Q: The target is a type II toxin-antitoxin system RelE/ParE family toxin from Sphingomonas: MTGVKIRAAARQDISDIWRYTAQTWGVAQADTYVLAIDDAIMRLARRPQSAPRCDWIRTGYRRMKAGAHYVFARVEGDRVVIIRVLHERMNLPEHLDDEDPDPSG

The starting antibody Fv, with heavy (HC) and light (LC) chains each numbered sequentially, is: VH: QVQLQESGPGLVAPSQSLSITCTVSGFSLTSDNVNWVRQPPGKGLEWLGMIQDSGKTHYNSALKSRLSISKDNSKSQVFLKMNSLHTDDTARYYCARMTTPSLAYWGQGTTLTVSS VL: DIVLTQSPASLSASVGETVTITCRASGNVGNFLAWYQQKQGKSPQLLVYYADTLEDGVPSRFSGSGSGTQYSLKINSLQPDDFGSYYCQHGYKPPMTFGGGTKLEIK

Predicted complex (target, then binder):
Amino acid sequence: MTGVKIRAAARQDISDIWRYTAQTWGVAQADTYVLAIDDAIMRLARRPQSAPRCDWIRTGYRRMKAGAHYVFARVEGDRVVIIRVLHERMNLPEHLDDEDPDPSG
Amino acid sequence: QVQLQESGPGLVAPSQSLSITCTVSGFSLTSDNVNWVRQPPGKGLEWLGMIQDSGKTHYNSALKSRLSISKDNSKSQVFLKMNSLHTDDTARYYCARMTTPSLAYWGQGTTLTVSS
Amino acid sequence: DIVLTQSPASLSASVGETVTITCRASGNVGNFLAWYQQKQGKSPQLLVYYADTLEDGVPSRFSGSGSGTQYSLKINSLQPDDFGSYYCQHGYKPPMTFGGGTKLEIK
Repeated sequence: MTGVKIRAAARQDISDIWRYTAQTWGVAQADTYVLAIDDAIMRLARRPQSAPRCDWIRTGYRRMKAGAHYVFARVEGDRVVIIRVLHERMNLPEHLDDEDPDPSG
Repeated sequence: QVQLQESGPGLVAPSQSLSITCTVSGFSLTSDNVNWVRQPPGKGLEWLGMIQDSGKTHYNSALKSRLSISKDNSKSQVFLKMNSLHTDDTARYYCARMTTPSLAYWGQGTTLTVSS
Repeated sequence: DIVLTQSPASLSASVGETVTITCRASGNVGNFLAWYQQKQGKSPQLLVYYADTLEDGVPSRFSGSGSGTQYSLKINSLQPDDFGSYYCQHGYKPPMTFGGGTKLEIK
């Protein structure tokens, strides 16, 4: 069974999405949306090699749609590392970074 | 099981005020948002505003000065008030339950005619 | 406010044809775009949300696509029941807005 590590930047992305949604649409909508992101992460973890590759954005990365966002990940050994959760319209190469502020986490 | 039903006055004179009630069942107003949308005869849909589970409101920018949305959670009712009516406010008025910033459940609507 | 421009405003097509309706946003709506069908005399019905996610119970011949400011609704193999009006709507931030609508008439 493939393990999952969520990088600090991805955790911050999810927190920011929740906060924005809660301020804009309310807590119930924010909870529902973050659950959809979590479900996408779990599906990606179960079958990481079936997730669409996005090598044109960053070599070795895969992505999975989560509502109006994408979950970006790569396989590292026996686990899936969640790199970022980004809106598709962001300038993706500038927002994907191989260095995690908390790389041990 | 989710149901929304609008009720309103039907006919109102210009310069008067509108009050429409949305009665909901199958969900709680303390956990969901309700939106108001109108449609003039033969024309498209126009979002009027919403009230969140918390009671926070948002309004159509052009109509904000004339609109007020409120609710009574214990009665499962949401209220739309609009002041200073014009003949252009003639429309079918809908309430709808918001899910995932989209409107999955709609009432059947109630027609308002603004005429002298 | 974000303006949604739908095209075409009206469309005639035969049963069995494939049609595409477009929705262009004046600003980035971040895939928070929904599509509705409204039959004559009825309330709107949600078809698609998050740009490409099909609402439960909606036939798979409907599909949404697009991102950013450009979105489309495609209807494969038109059926007589598909006659009516179609609207796009963004839920990116208040105020929500709808497109002007597309009336689909079956030849």

A: All structures and binding changes here are computed predictions, not lab measurements.

Q: LC Phe32 packs against target Tyr33 and Ala68, and LC Thr53 grazes target Lys65. Could LC F32M with T53S cost the binder some of its predicted grip?

A: Yes, the modelled grip loosens, and the parent stays. The mutant has no reliable placement, so its contacts cannot say which edit is responsible.

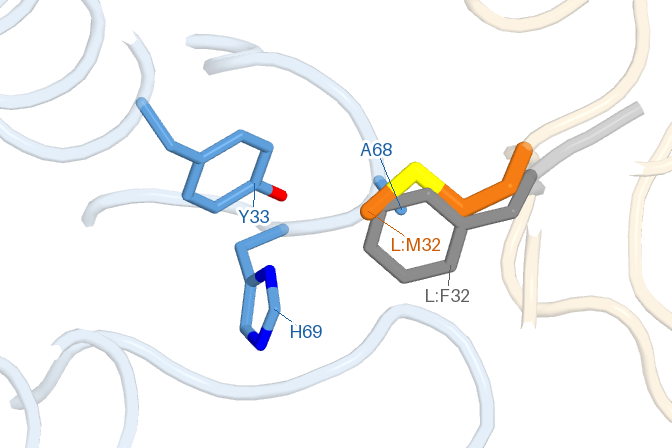
LC F32M near target Tyr33, Ala68 and His69, with the old side chain gray, the new one orange and target residues blue. Only one of the repeated predictions is pictured each time, with dashes for its possible hydrogen bonds; some don't hold up in repeat predictions, and the text doesn't count them.

Q: LC Gly30 hydrogen-bonds through its backbone to target His87, as LC Tyr92 does to target Tyr20. Is the LC G30I, Y92E mutant predicted to bind more tightly or more loosely than the parent?

A: Far more loosely, with an uncertain pose. Branched bulk at 30 or a charge replacing the ring at 92 might disturb these loops, but the effects cannot be separated.

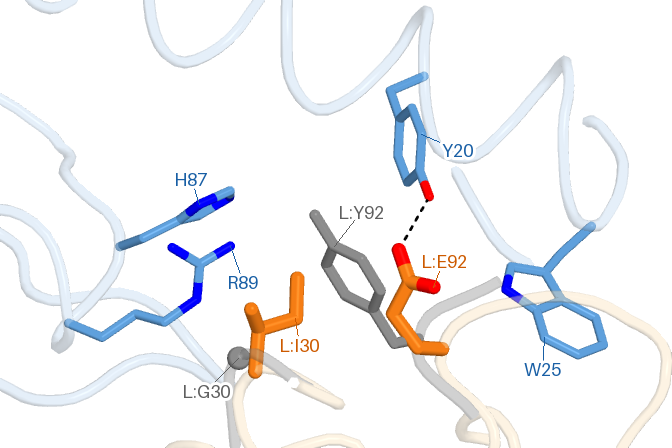
LC Y92E and G30I with target Tyr20, Trp25, His87 and Arg89.

Q: How is predicted binding affected by LC F32T alone, which replaces the ring lying against target Tyr33 and Ala68?

A: It isn't, really, so the parent stays. Thr32 makes no lasting target contact, and HC Pro101 loses its packing on target Trp25. The ring appears dispensable here, though the contacts don't explain why.

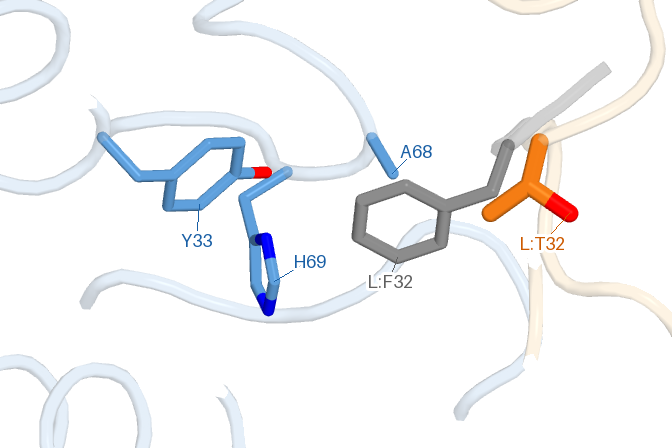
LC F32T beside target Tyr33, Ala68 and His69.

Q: HC Asp53 skims target Gly26, Val27 and Ala28. LC Tyr50 packs against target Tyr33 and Gly67 and makes a backbone hydrogen bond to Lys65, which LC Thr53 grazes. Does HC D53L with LC Y50N and T53D tend to improve or spoil modelled binding?

A: It spoils it badly, leaving no dependable pose. Losing Tyr50's broad aromatic surface is a plausible cause, but either other edit could contribute.

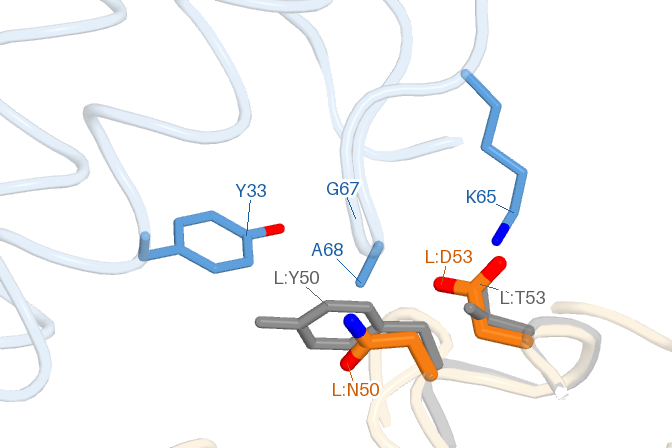
LC Y50N and T53D, overlaid on the parent's pose, with target Tyr33, Lys65, Gly67 and Ala68.

Q: Would LC G30E alone, at the glycine whose backbone bonds to target His87, be expected to bind less well than the parent?

A: Yes, less well. Glutamate could in principle pair with nearby target Arg89, but the pose is too uncertain to show that or to explain the loss.

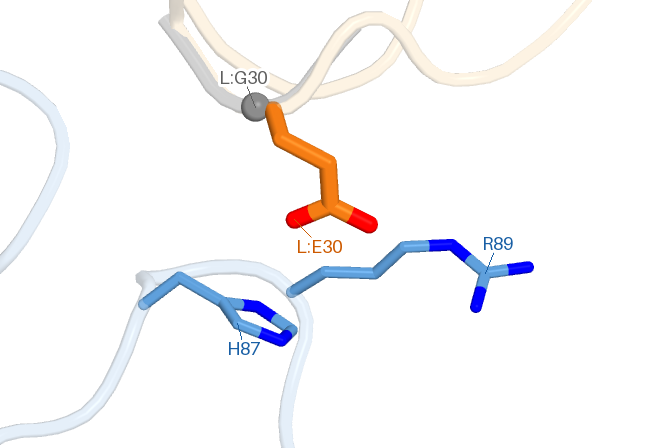
LC G30E near target His87 and Arg89.

Q: LC Thr53 lightly touches target Lys65, and LC Tyr92 has its backbone bond to target Tyr20. Evaluate LC T53G with Y92R: a better, worse or equivalent predicted binder?

A: Much worse, with no trustworthy placement. Both charges tried at 92 accompany large losses, although neither comes alone.

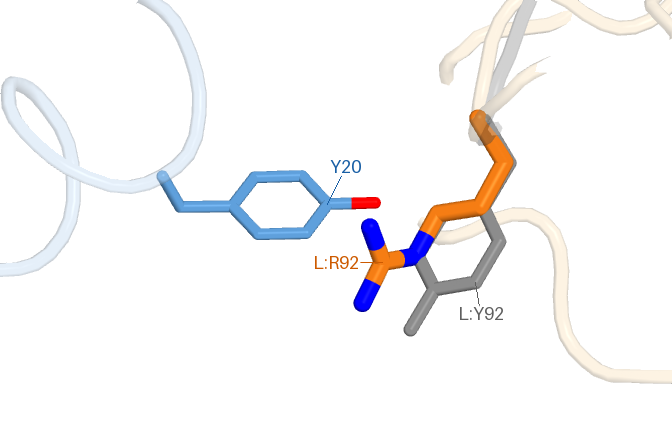
LC Y92R, overlaid on the parent's pose, with target Tyr20.

Q: Could HC D53N, at the edge of target Gly26 to Ala28, with LC Y92V, at the bond to target Tyr20, weaken the predicted grip?

A: Yes, greatly, and the pose is unresolved. A shared need for the tyrosine's ring, perhaps to support its loop, would fit all the replacements at 92. Losing the charge of HC Asp53 could also matter.

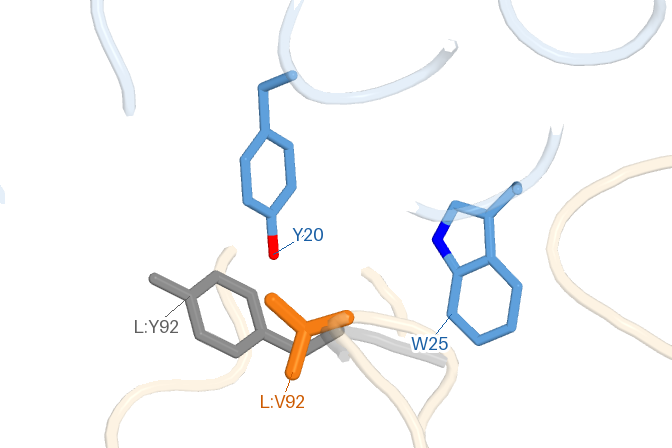
LC Y92V, overlaid on the parent's pose, with target Tyr20 and Trp25.

Q: LC Asn31 packs against target Ala68 and hydrogen-bonds to Glu88. Is LC G31 in place of it, the N31G mutant, modelled as tighter or looser?

A: Tighter, and it becomes the parent. Gly31 gives up the Ala68 contact and bonds to Glu88 through its backbone. Removing the side chain may let this CDR-L1 loop settle more comfortably against the target.

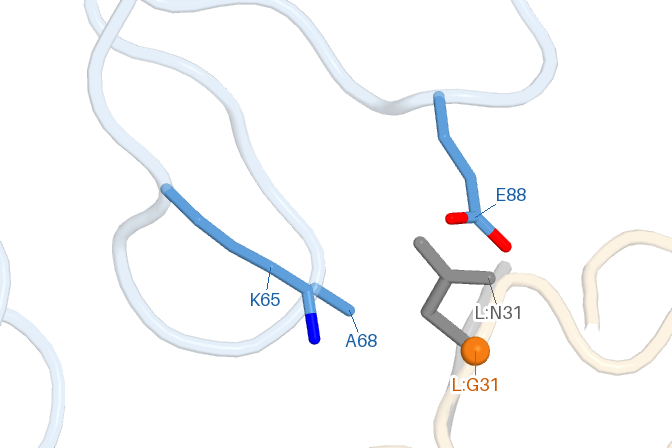
LC N31G with target Lys65, Ala68 and Glu88.

Q: HC Asp32 has no lasting target contact, HC Lys56 brushes target Gln23, and LC Gly31 bonds to target Glu88. How is predicted binding affected by HC D32Y and K56S with LC G31N?

A: Very negatively, and the parent stays. No pose is reliable. Undoing the favorable glycine probably contributes, but the HC edits may add to the loss.

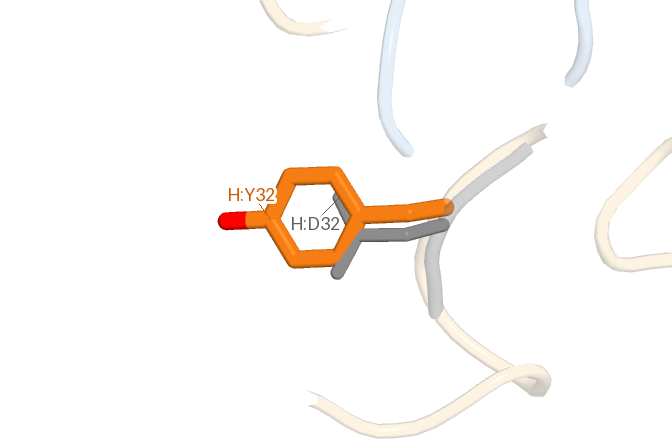
HC D32Y, overlaid on the parent's pose, with no target residue close enough to draw.

Q: HC Asn33 hydrogen-bonds to the backbone of target Trp25. Does HC N33Y tend to improve or spoil computed binding?

A: It spoils it severely, with no convincing placement. Asparagine's compact amide suits an exposed backbone group, whereas tyrosine probably cannot reproduce that bond and may crowd the site.

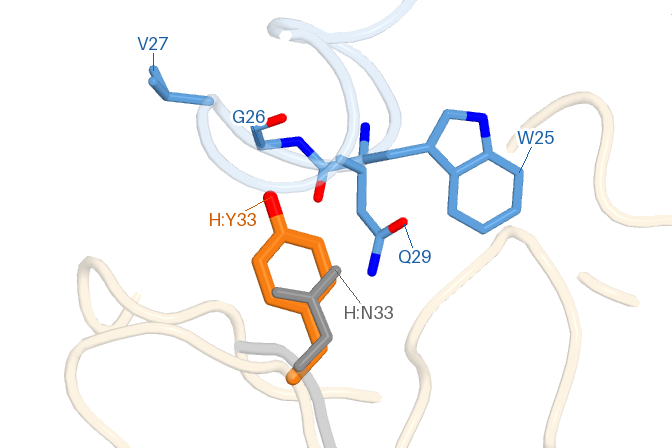
HC N33Y with target Trp25, Gly26, Val27 and Gln29.

Q: HC Met50 packs against target Trp25, and HC Lys56 brushes target Gln23. Would HC M50S with K56S be expected to bind less well than the parent?

A: Yes, less well. Ser50 hardly reaches Trp25, and Ser56 has no lasting contact. Hydrogen bonds shift: HC His58 gains one to target Thr24, LC Gly91 to Trp25 and LC Tyr92 to Tyr20, while LC Gly31 loses target Glu88 and LC Tyr92 loses Arg89. Reduced hydrophobic cover over Trp25 is a likely cause, though M50S is not isolated.

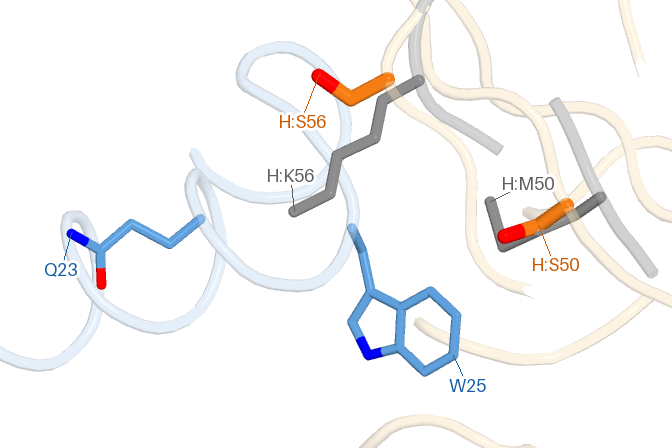
HC M50S and K56S with target Gln23 and Trp25.

Q: HC Ser31 grazes target Ala28, and LC Met96 packs against target Trp25. Evaluate HC S31G with LC M96I: better, worse or equivalent in prediction?

A: Better, and both edits carry forward. Gly31 still grazes Ala28, and Ile96 still packs against Trp25. LC Tyr92 gains packing on target Arg89, while HC Met98 loses it on Gln29. The stiffer isoleucine may suit the tryptophan, but these contacts don't settle which edit helps.

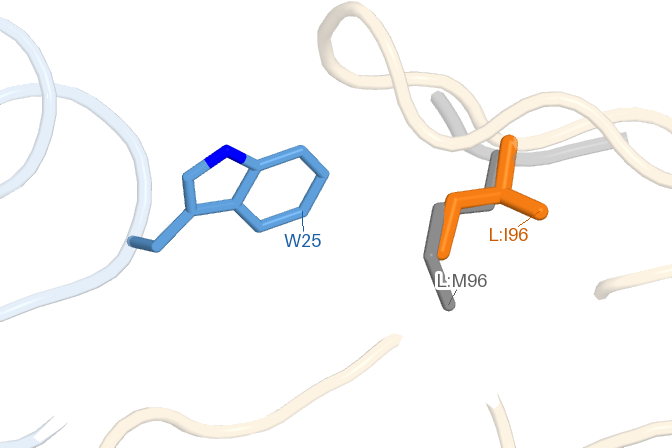
LC M96I beside target Trp25.

Q: In this parent, HC Asp32 just touches target Gln29, and HC His58 just touches target Thr24. Could HC D32N with H58N cost some predicted grip?

A: No, the modelled grip tightens, making this the parent. Neither asparagine holds a target contact, but HC Gln52 gains a hydrogen bond to the backbone of target Gly26. The benefit may be indirect, through loop positioning.

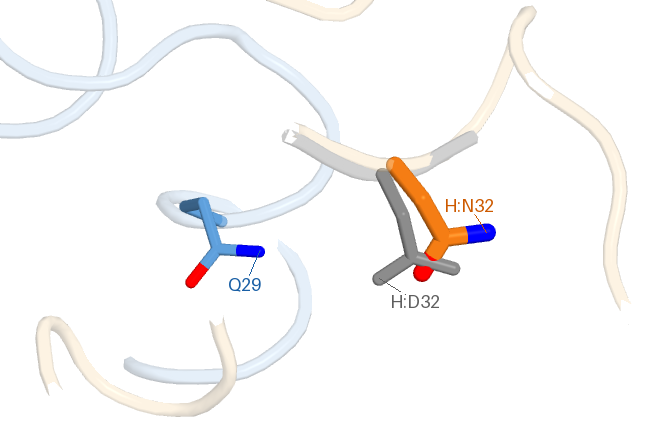
HC D32N near target Gln29.

Q: HC Asp53 now bonds to the backbone of target Ala28, LC Asn28 packs against target Arg89, and LC Gly31 bonds to target Glu88. Is HC D53Y with LC N28Y and G31I predicted to be tighter or looser?

A: Far looser, without a credible pose, so the parent stays. Each edit adds bulk, and crowding or the loss of Asp53's bond could be responsible.

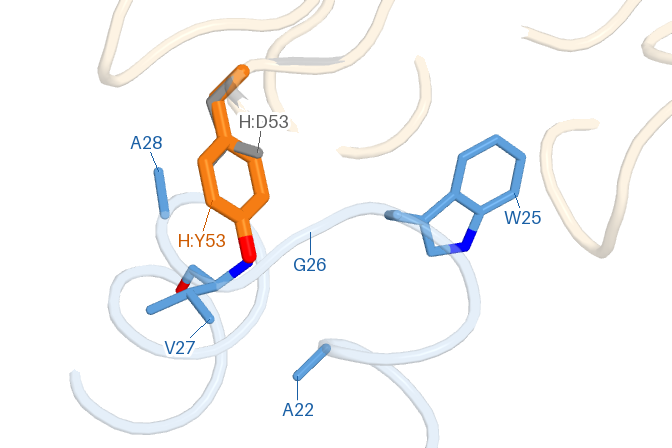
HC D53Y, overlaid on the parent's pose, with target Ala22 and Trp25 to Ala28.

Q: HC Thr100 makes a backbone bond to target Gln29, HC Pro101 packs against target Trp25, and LC Gly30 makes a backbone bond to target His87. How is predicted binding affected by HC T100E and P101F with LC G30E?

A: Positively, and all are kept. HC Glu100 only skims target Gln29 and Thr32, but HC Phe101 packs against Thr21, Trp25 and Tyr33. LC Glu30 hydrogen-bonds to target His87, packs against it and Arg89, and forms a salt bridge with Arg89. HC Asp53 gains packing on target Ala28, while LC Gly31 loses its Glu88 bond.

Wider aromatic packing and charge pairing are both plausible reasons. Since G30E alone is unfavorable in the starting design, it either depends on the changed surroundings or is offset by its partners.

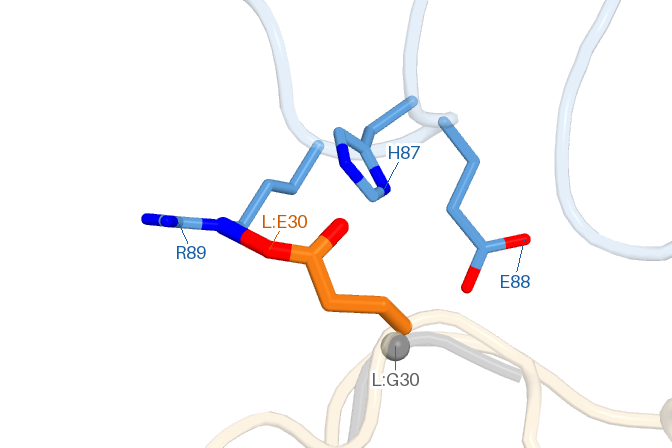
LC G30E with target His87, Glu88 and Arg89.

Q: Which design is best overall?

A: This last mutant, with a confidently modelled interface and far better predicted binding than the start. It carries HC S31G, D32N, H58N, T100E and P101F, plus LC G30E, N31G and M96I: VH: QVQLQESGPGLVAPSQSLSITCTVSGFSLTGNNVNWVRQPPGKGLEWLGMIQDSGKTNYNSALKSRLSISKDNSKSQVFLKMNSLHTDDTARYYCARMTEFSLAYWGQGTTLTVSS VL: DIVLTQSPASLSASVGETVTITCRASGNVEGFLAWYQQKQGKSPQLLVYYADTLEDGVPSRFSGSGSGTQYSLKINSLQPDDFGSYYCQHGYKPPITFGGGTKLEIK

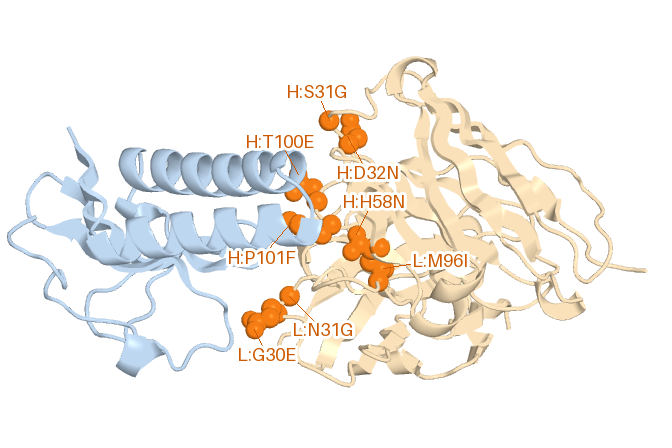
The final complex, with the target pale blue, the binder pale orange and side chains differing from the start as orange spheres.

Q: What does this target want from a binder?

A: The predictions favor a hydrophobic surround for target Trp25, supplied by HC Met50, Met98 and Phe101 with LC Pro94 and Ile96. They favor polar side chains reaching the target's backbone from Gln23 to Ala28: HC Asn33, Gln52, Asp53 and Lys56. LC Tyr50 covers target Tyr33 and Gly67, while the ring of LC Phe32 seems less necessary. Acidic LC Asp52 and Glu30 pair with target Lys65 and Arg89, though Glu30 appears in a gain only alongside other edits.

The clearest single-edit lessons are to favor glycine at LC 31 and avoid tyrosine at HC 33. Replacing HC Asp53 or LC Tyr92, or shrinking HC Met50 or LC Tyr50, also looks risky in the predictions, although that evidence comes only from combined edits.